# Fitting a helical minibinder to NrdR

NrdR is a bacterial transcriptional repressor that regulates ribonucleotide reductase genes. The target in this study came from Alphaproteobacteria, and its sequence may represent only one domain of the protein.

Target sequence: MRCPFCQNEDTQVKDSRPTEDGAAIRRRRQCDKCGSRFTTFERVQLRDLVVLKRSGRRVPFDRDKLARSLAIALRKRPIEPDQVEQMISGIVRKLESSGESEITSETIGEMVMEALRNLDSVA

Starting binder, 70 residues: HETREERIRRLAREIFEEVMEELRKKGISKENLEYIKLKVIMNYLWDFETDEEFEEVIDLLDKYLEEALQ

Here is the predicted structure of the unmutated complex.
């Protein structure tokens, strides 16, 4: 694997262990050239997802960006942070299993609105 | 070359116009406004460069809606 600090291609795995939930393998790595240490996580990735923004630009799907944007959009609603995280996890699972490699921001918005209806019948 | 401020104004105006168009179709009410506003905002979650810009756009949108619906 290429070193993220000096870009040397010869880095070595020094330790590999499963994470506590068993869903990933944590690997500690060290660069042979600069000596930097870094950690990688190996997990199943069923698909790469790309978001097609309304502007026409394509960006990688980012769960953390979705979470932050939703926190801002929902700040005045009576929705608990744990409920938002569960909603995001459900949306991510649907996207990973859908067989699609690109998704519009509008489609993500529709999925969020559907999930919100399920959480709060007042919405 | 669109500036940060120009982008915020453009996005707030675009969202406002979509909200007003849907509100006219469904009927003006407090319940319809709040649902439609949230629905349209959700379509723009990925169009902001920063969280601060998104927050500013929402604040500006609220100002436009208040002025239009006095």

The site on the target combined a hydrophobic surface, including L66, L70, L74, I108, V112, M113 and L116, with many basic residues, among them K53, R54, K65, R68 and R75. The binder met it mainly through helix 2, with support from helix 3. All structures and outcomes described here were computed, and none was tested experimentally. Each step was made on the best design so far, called the baseline, and compared with it. Changes always refer to binder residues.

## Step 1: N43S/W46Q

With N43S/W46Q in helix 2, the design scored far above the start. W46 had spread across target residues including V51, F61, K65 and I108, whereas Q46 lay against target K53 and V59 and kept the backbone hydrogen bond to K53. S43 retained the backbone bond to target S105 and added a hydrogen bond to R54. Either change could have supplied the gain, and both entered the baseline.

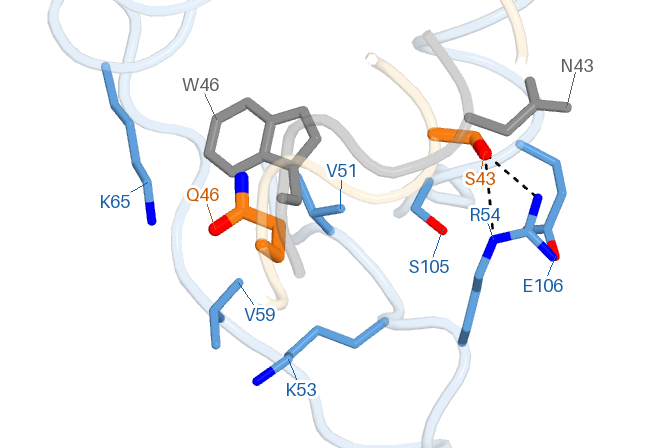
N43S/W46Q near target K53, R54, V59 and S105, with old side chains in gray, new ones in orange and target residues in blue. Dashes in these pictures mark polar contacts in a single prediction; the text counts only contacts that most of the models share.

## Step 2: Y44D

Y44D, in helix 2, ranked far worse and was dropped. The tyrosine had rested against target R54, which the short aspartate hardly reached. A broad ring apparently served this arginine better than an opposite charge with little reach.

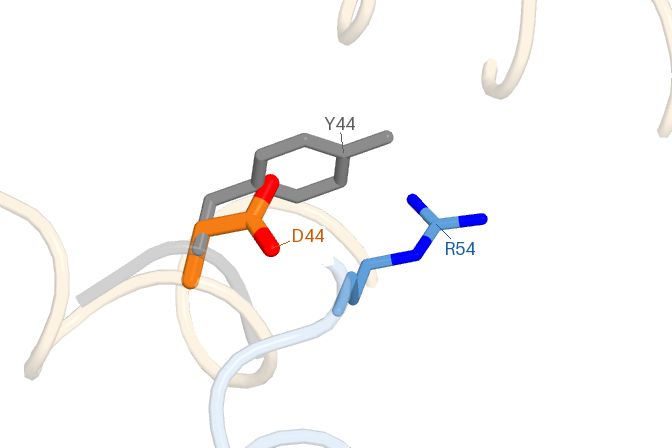
Y44D beside target R54.

## Step 3: E31P/L45V

Computed binding went down sharply with E31P/L45V, and neither change was kept. E31 had only grazed target R117, and proline made no lasting contact. V45 touched target L66 and S69, where leucine had touched K65 and L66. Proline and valine both favor helices less than the residues they replaced, so either may have disturbed helix 2.

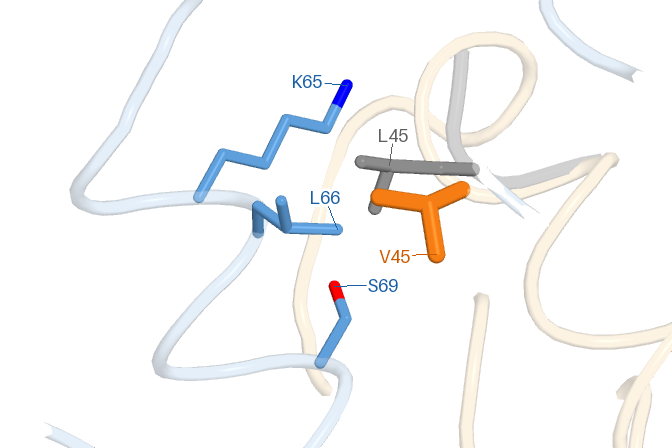
L45V with target K65, L66 and S69.

## Step 4: K39Q/D51Y

The pair K39Q/D51Y scored far below the baseline and was discarded. In helix 2, K39 had lain along target G109, E110 and M113, but glutamine only brushed M113. In helix 3, Y51 replaced a salt bridge to target R68 with a hydrogen bond and packing. Binder E18 also lost its salt bridge to target R54, leaving several possible causes.

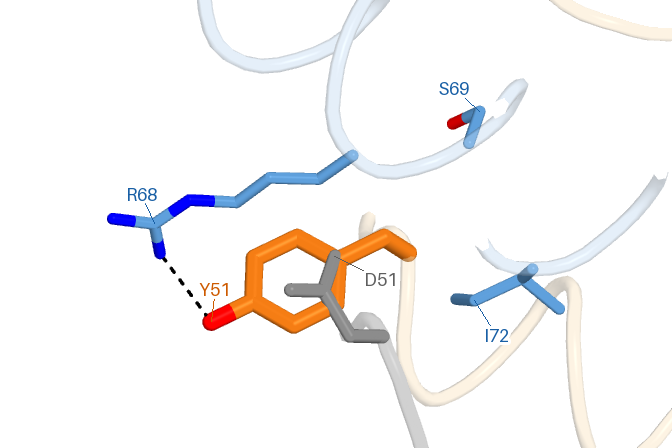
D51Y with target R68, S69 and I72.

## Step 5: Q46E

Q46E left the ranking essentially unchanged. Glutamate preserved the contacts with target K53 and V59 and added a salt bridge to K65, while binder F48 lost its packing against that lysine. The new charge pair brought no evident net benefit, and Q46 stayed.

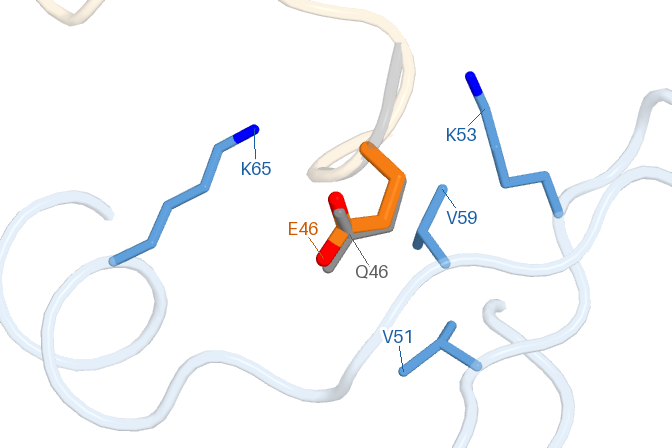
Q46E among target V51, K53, V59 and K65.

## Step 6: L45Y

Computed binding went up with L45Y. Tyrosine kept leucine's contacts with target K65 and L66 and extended to S69 and I108, suggesting that the larger ring filled the space between these target helices more completely. Y45 was carried forward.

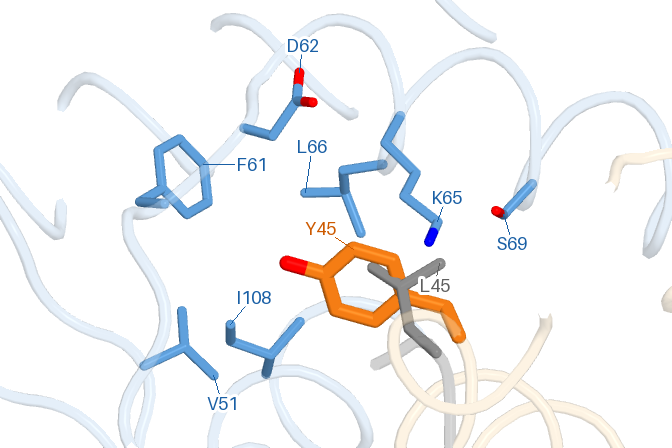
L45Y with target K65, L66, S69 and I108.

## Step 7: K39R

K39R scored level with the baseline. Arginine covered target G109, E110 and M113 just as lysine had, so either long, basic side chain seemed adequate. The baseline kept K39.

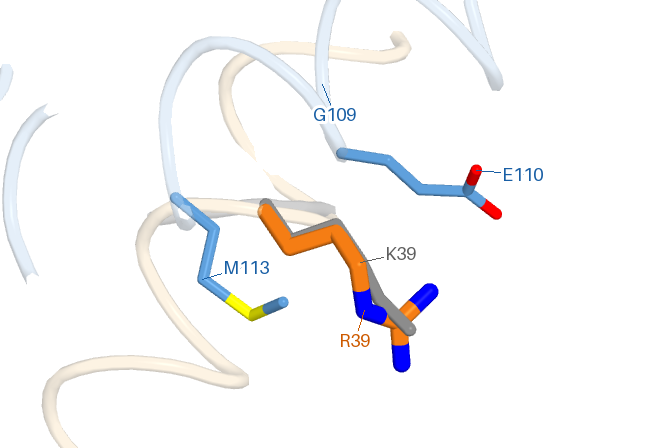
K39R alongside target G109, E110 and M113.

## Step 8: Y35R/Y45E

Y35R/Y45E, both in helix 2, ranked far worse and was rejected. R35 lost the tyrosine's contact with target L116 and its hydrogen bond to D120, and brought a positive charge near target R117. E45 hydrogen-bonded to target S69 but gave up K65, L66 and I108. This step alone could not separate the two effects.

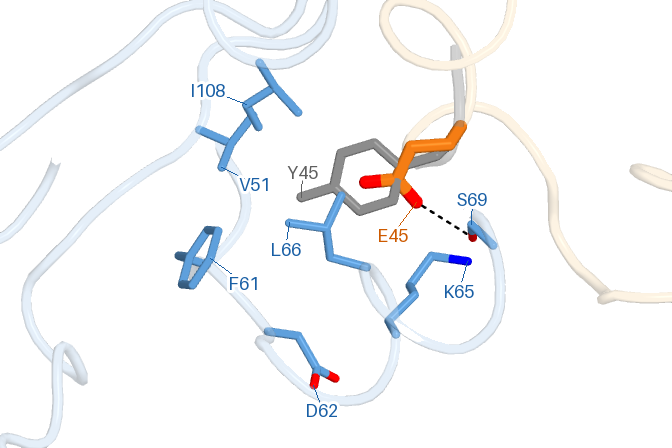
Y45E with target K65, L66, S69 and I108.

## Step 9: K25A

Computed binding held steady with K25A in helix 1. Neither lysine nor alanine made a persistent contact with the target, consistent with a position outside the interface. The change was not adopted.

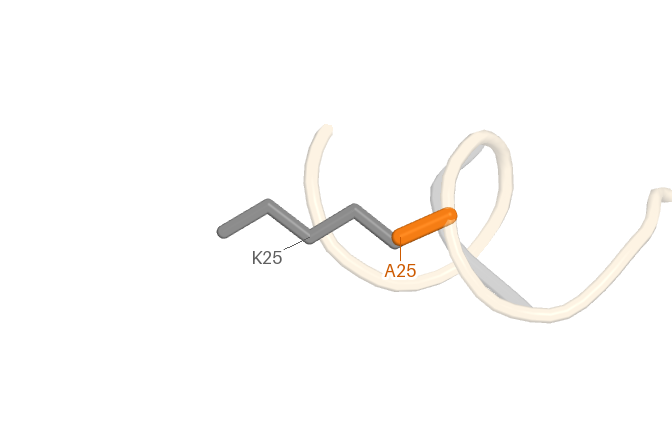
K25A, with no target residue near enough to be drawn.

## Step 10: Y35R

On its own, Y35R ranked about the same as the baseline, which retained Y35. Arginine again lost target L116 and D120 and sat near the like charge of R117, but it remained against M113 and R117. Elsewhere, binder D47 gained a hydrogen bond to target S55. This tolerance pointed to Y45E as the likely main cause of the decline in step 8.

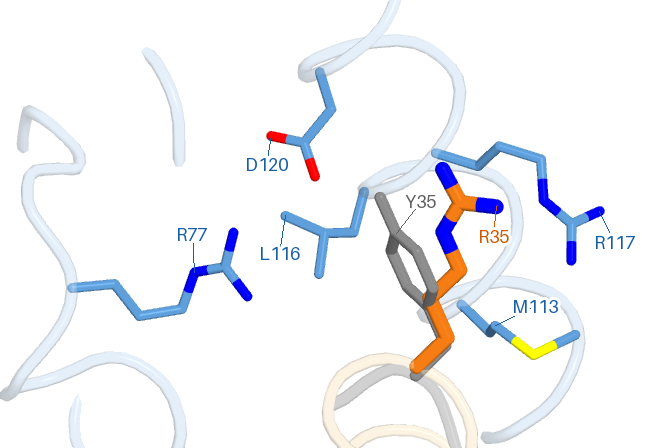
Y35R near target M113, L116, R117 and D120.

## Step 11: L38I

L38I, in helix 2, scored on a par with the baseline and was not kept. Isoleucine still met target L74 but exchanged V112 and L116 for A73 and M113. One set of hydrophobic contacts apparently substituted for another.

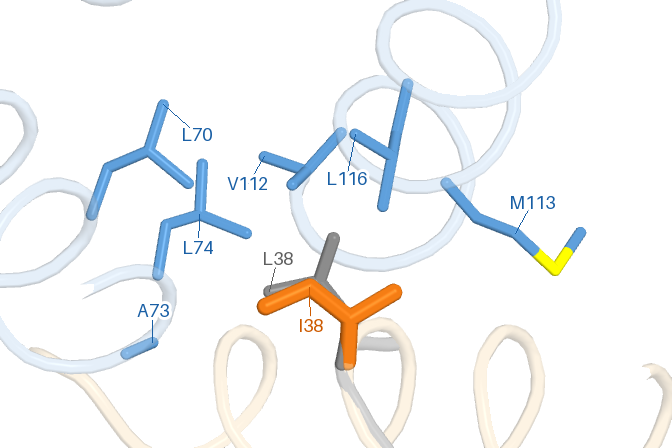
L38I among target A73, L74, V112, M113 and L116.

## Step 12: L38M/Y44D

With L38M/Y44D, computed binding went down steeply, and the baseline stood. M38 met target A73 and M113 in place of L74, V112 and L116. D44 lost the contact with target R54, and binder Y35 lost those with target L116, R117 and D120. Given step 2, Y44D may have been enough to cause the drop, so methionine's effect remained uncertain.

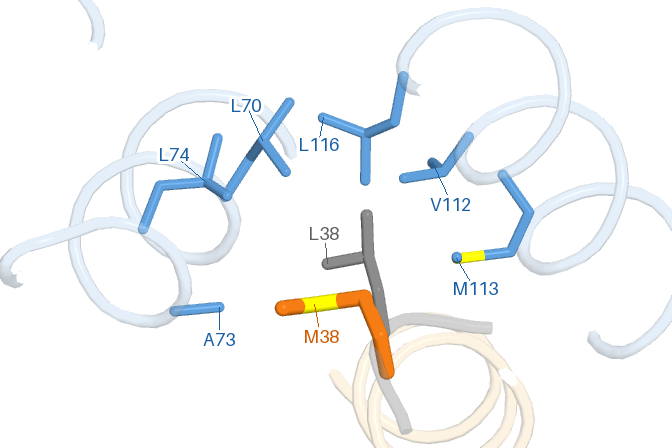
L38M among target A73, L74, V112, M113 and L116.

## Step 13: Y44E

Y44E ranked worse and was set aside. Although longer than aspartate, glutamate found no stable contact with target R54. Binder S43 also lost its hydrogen bond to that arginine, and Q46 its packing against target K53. The results for both acids suggested that the ring's surface mattered more here than charge.

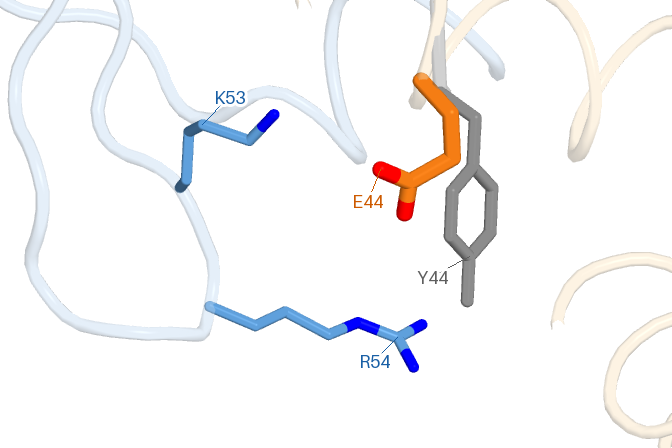
Y44E near target K53 and R54.

## Step 14: Y45L/D51P

The design carrying Y45L/D51P scored below the baseline and went no further. L45 touched target S69 and L70 and made a backbone hydrogen bond to S105, but lacked the tyrosine's contacts with K65, L66 and I108. P51 lay against target K65 and R68 without the former salt bridge. Undoing step 6 plausibly contributed, while proline's share was unresolved.

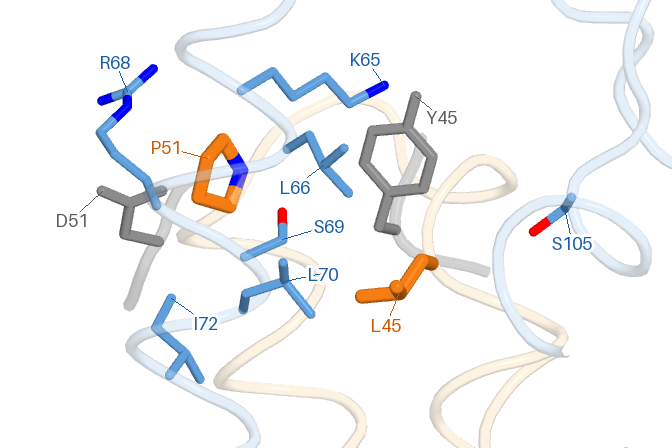
Y45L/D51P with target K65, L66, R68, S69 and L70.

## Step 15: S43N/D59Y

Computed binding went down with S43N/D59Y, so both were left behind. N43 lost the hydrogen bond to target R54, although it gained one to the backbone of G109. In helix 3, Y59 made no lasting contact, and the salt bridges from binder D59 and E55 to target R75 disappeared. The loss at either arginine could explain the result.

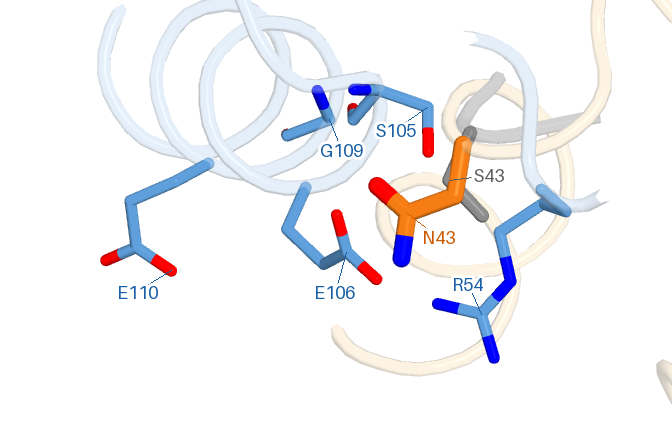
S43N near target R54, S105 and G109.

## Step 16: M42A/Y45D

M42A/Y45D ranked far worse, leaving the baseline as it was. In helix 2, M42 had reached target S69, L70 and V112, whereas alanine reached only V112. D45 kept target L66 and hydrogen-bonded to S69 but lost K65 and I108. Both changes removed bulk from the middle of the interface, probably leaving it poorly filled.

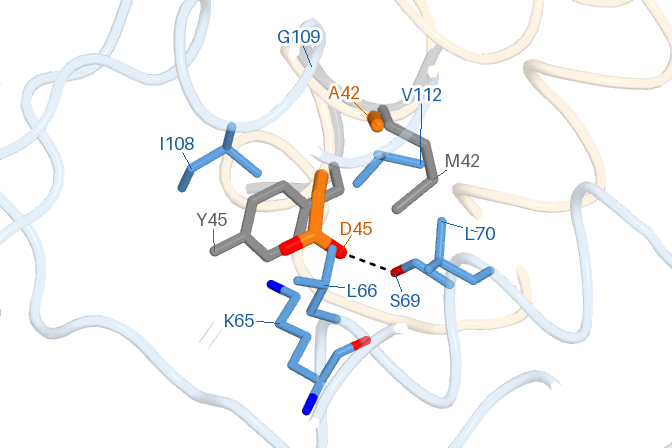
M42A/Y45D with target K65, L66, S69, L70, I108 and V112.

## Step 17: Q46F

Q46F scored below the baseline and was not retained. Phenylalanine kept target K53 and V59 and added V51, F61, D62 and K65, so lost contacts did not explain the decline. Together with step 1, the result suggested that a flexible polar side chain suited this charged neighborhood better than an aromatic one.

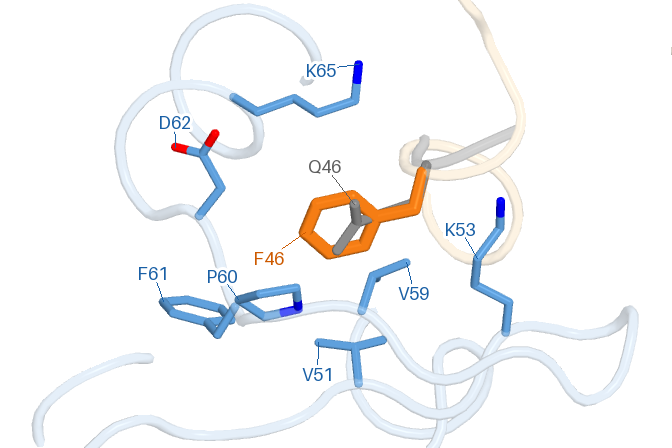
Q46F among target V51, K53, V59, F61, D62 and K65.

## Step 18: I58S

I58S, in helix 3, made no appreciable difference to computed binding. Serine traded contact with target A73 for a hydrogen bond to R75. Binder F54 took up the contact with A73, and binder D59 gained a salt bridge to target K76, perhaps compensating for the lost isoleucine. I58 remained in the baseline.

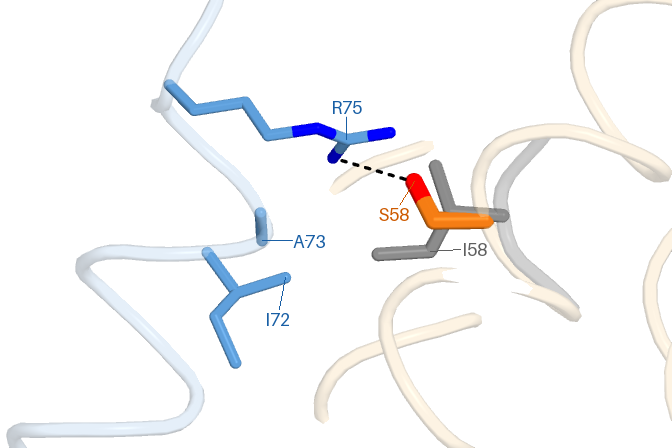
I58S beside target I72, A73 and R75.

## Step 19: Q46E/F54Q

Q46E/F54Q ranked better and became the baseline. E46 again formed a salt bridge with target K65. In helix 3, Q54 kept phenylalanine's contacts with target S69 and I72 and added hydrogen bonds to the side chain and backbone of S69, although binder E55 lost its contacts with target I72 and R75. The neutral result of Q46E in step 5 hinted at a role for F54Q, but that baseline lacked Y45, and F54Q was never tried alone.

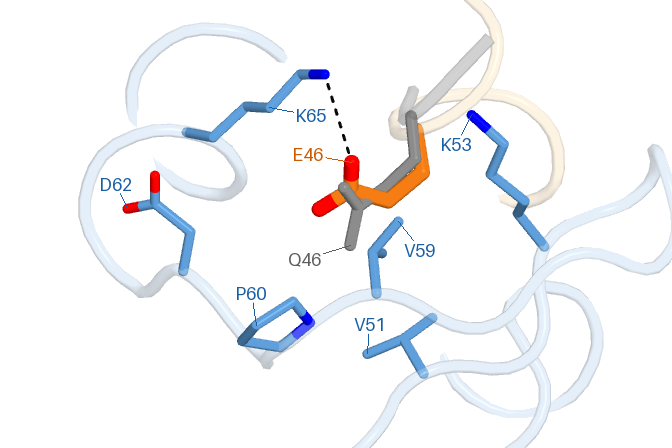
Q46E with target K53, V59, D62 and K65.

## The resulting design

The best design overall carried N43S/L45Y/W46E/F54Q. It ranked far better than the start, and its interface was predicted with confidence.

Final sequence: HETREERIRRLAREIFEEVMEELRKKGISKENLEYIKLKVIMSYYEDFETDEEQEEVIDLLDKYLEEALQ

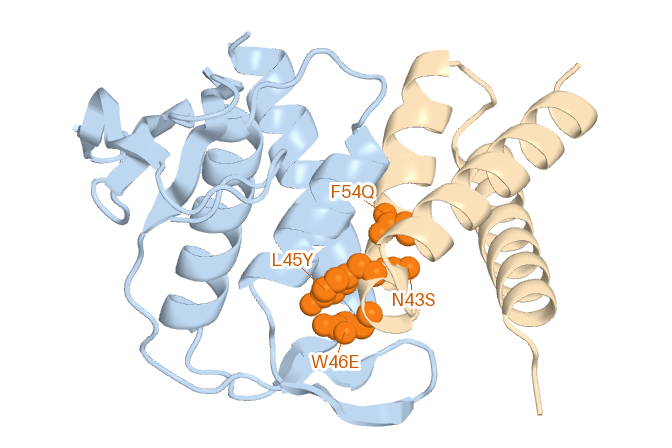
The whole final complex, with the target in pale blue, the binder in pale orange and side chains that differ from the start as orange spheres.

## What the predictions favored

Helix 2 carried the modelled interface, and the clearest preferences were for tyrosine at binder positions 44 and 45. Y44 lay against target R54, while Y45 spanned target K65, L66, S69 and I108. Position 46 favored glutamine or glutamate. Binder L38 and M42 covered the hydrophobic surface, and S43 hydrogen-bonded to target R54, although positions 42 and 43 were never changed alone. Isoleucine was tolerated at 38, as was arginine at 35 or 39.

Helix 3 supplied polar partners in the best design, with binder Q54 bonded to target S69, and binder D51, D59 and D62 paired with target R68, R75 and K76, respectively. Their individual contributions were not isolated.

The predictions disfavored acids at binder position 44 and phenylalanine at 46. On the weaker evidence of paired changes, they also disfavored small or acidic residues at 45, prolines in the contacting helices, and removal of the acids at 51 and 59. Although the site was rich in basic residues, neither added negative charge nor broader contact reliably improved computed binding unless the side chain suited its particular position.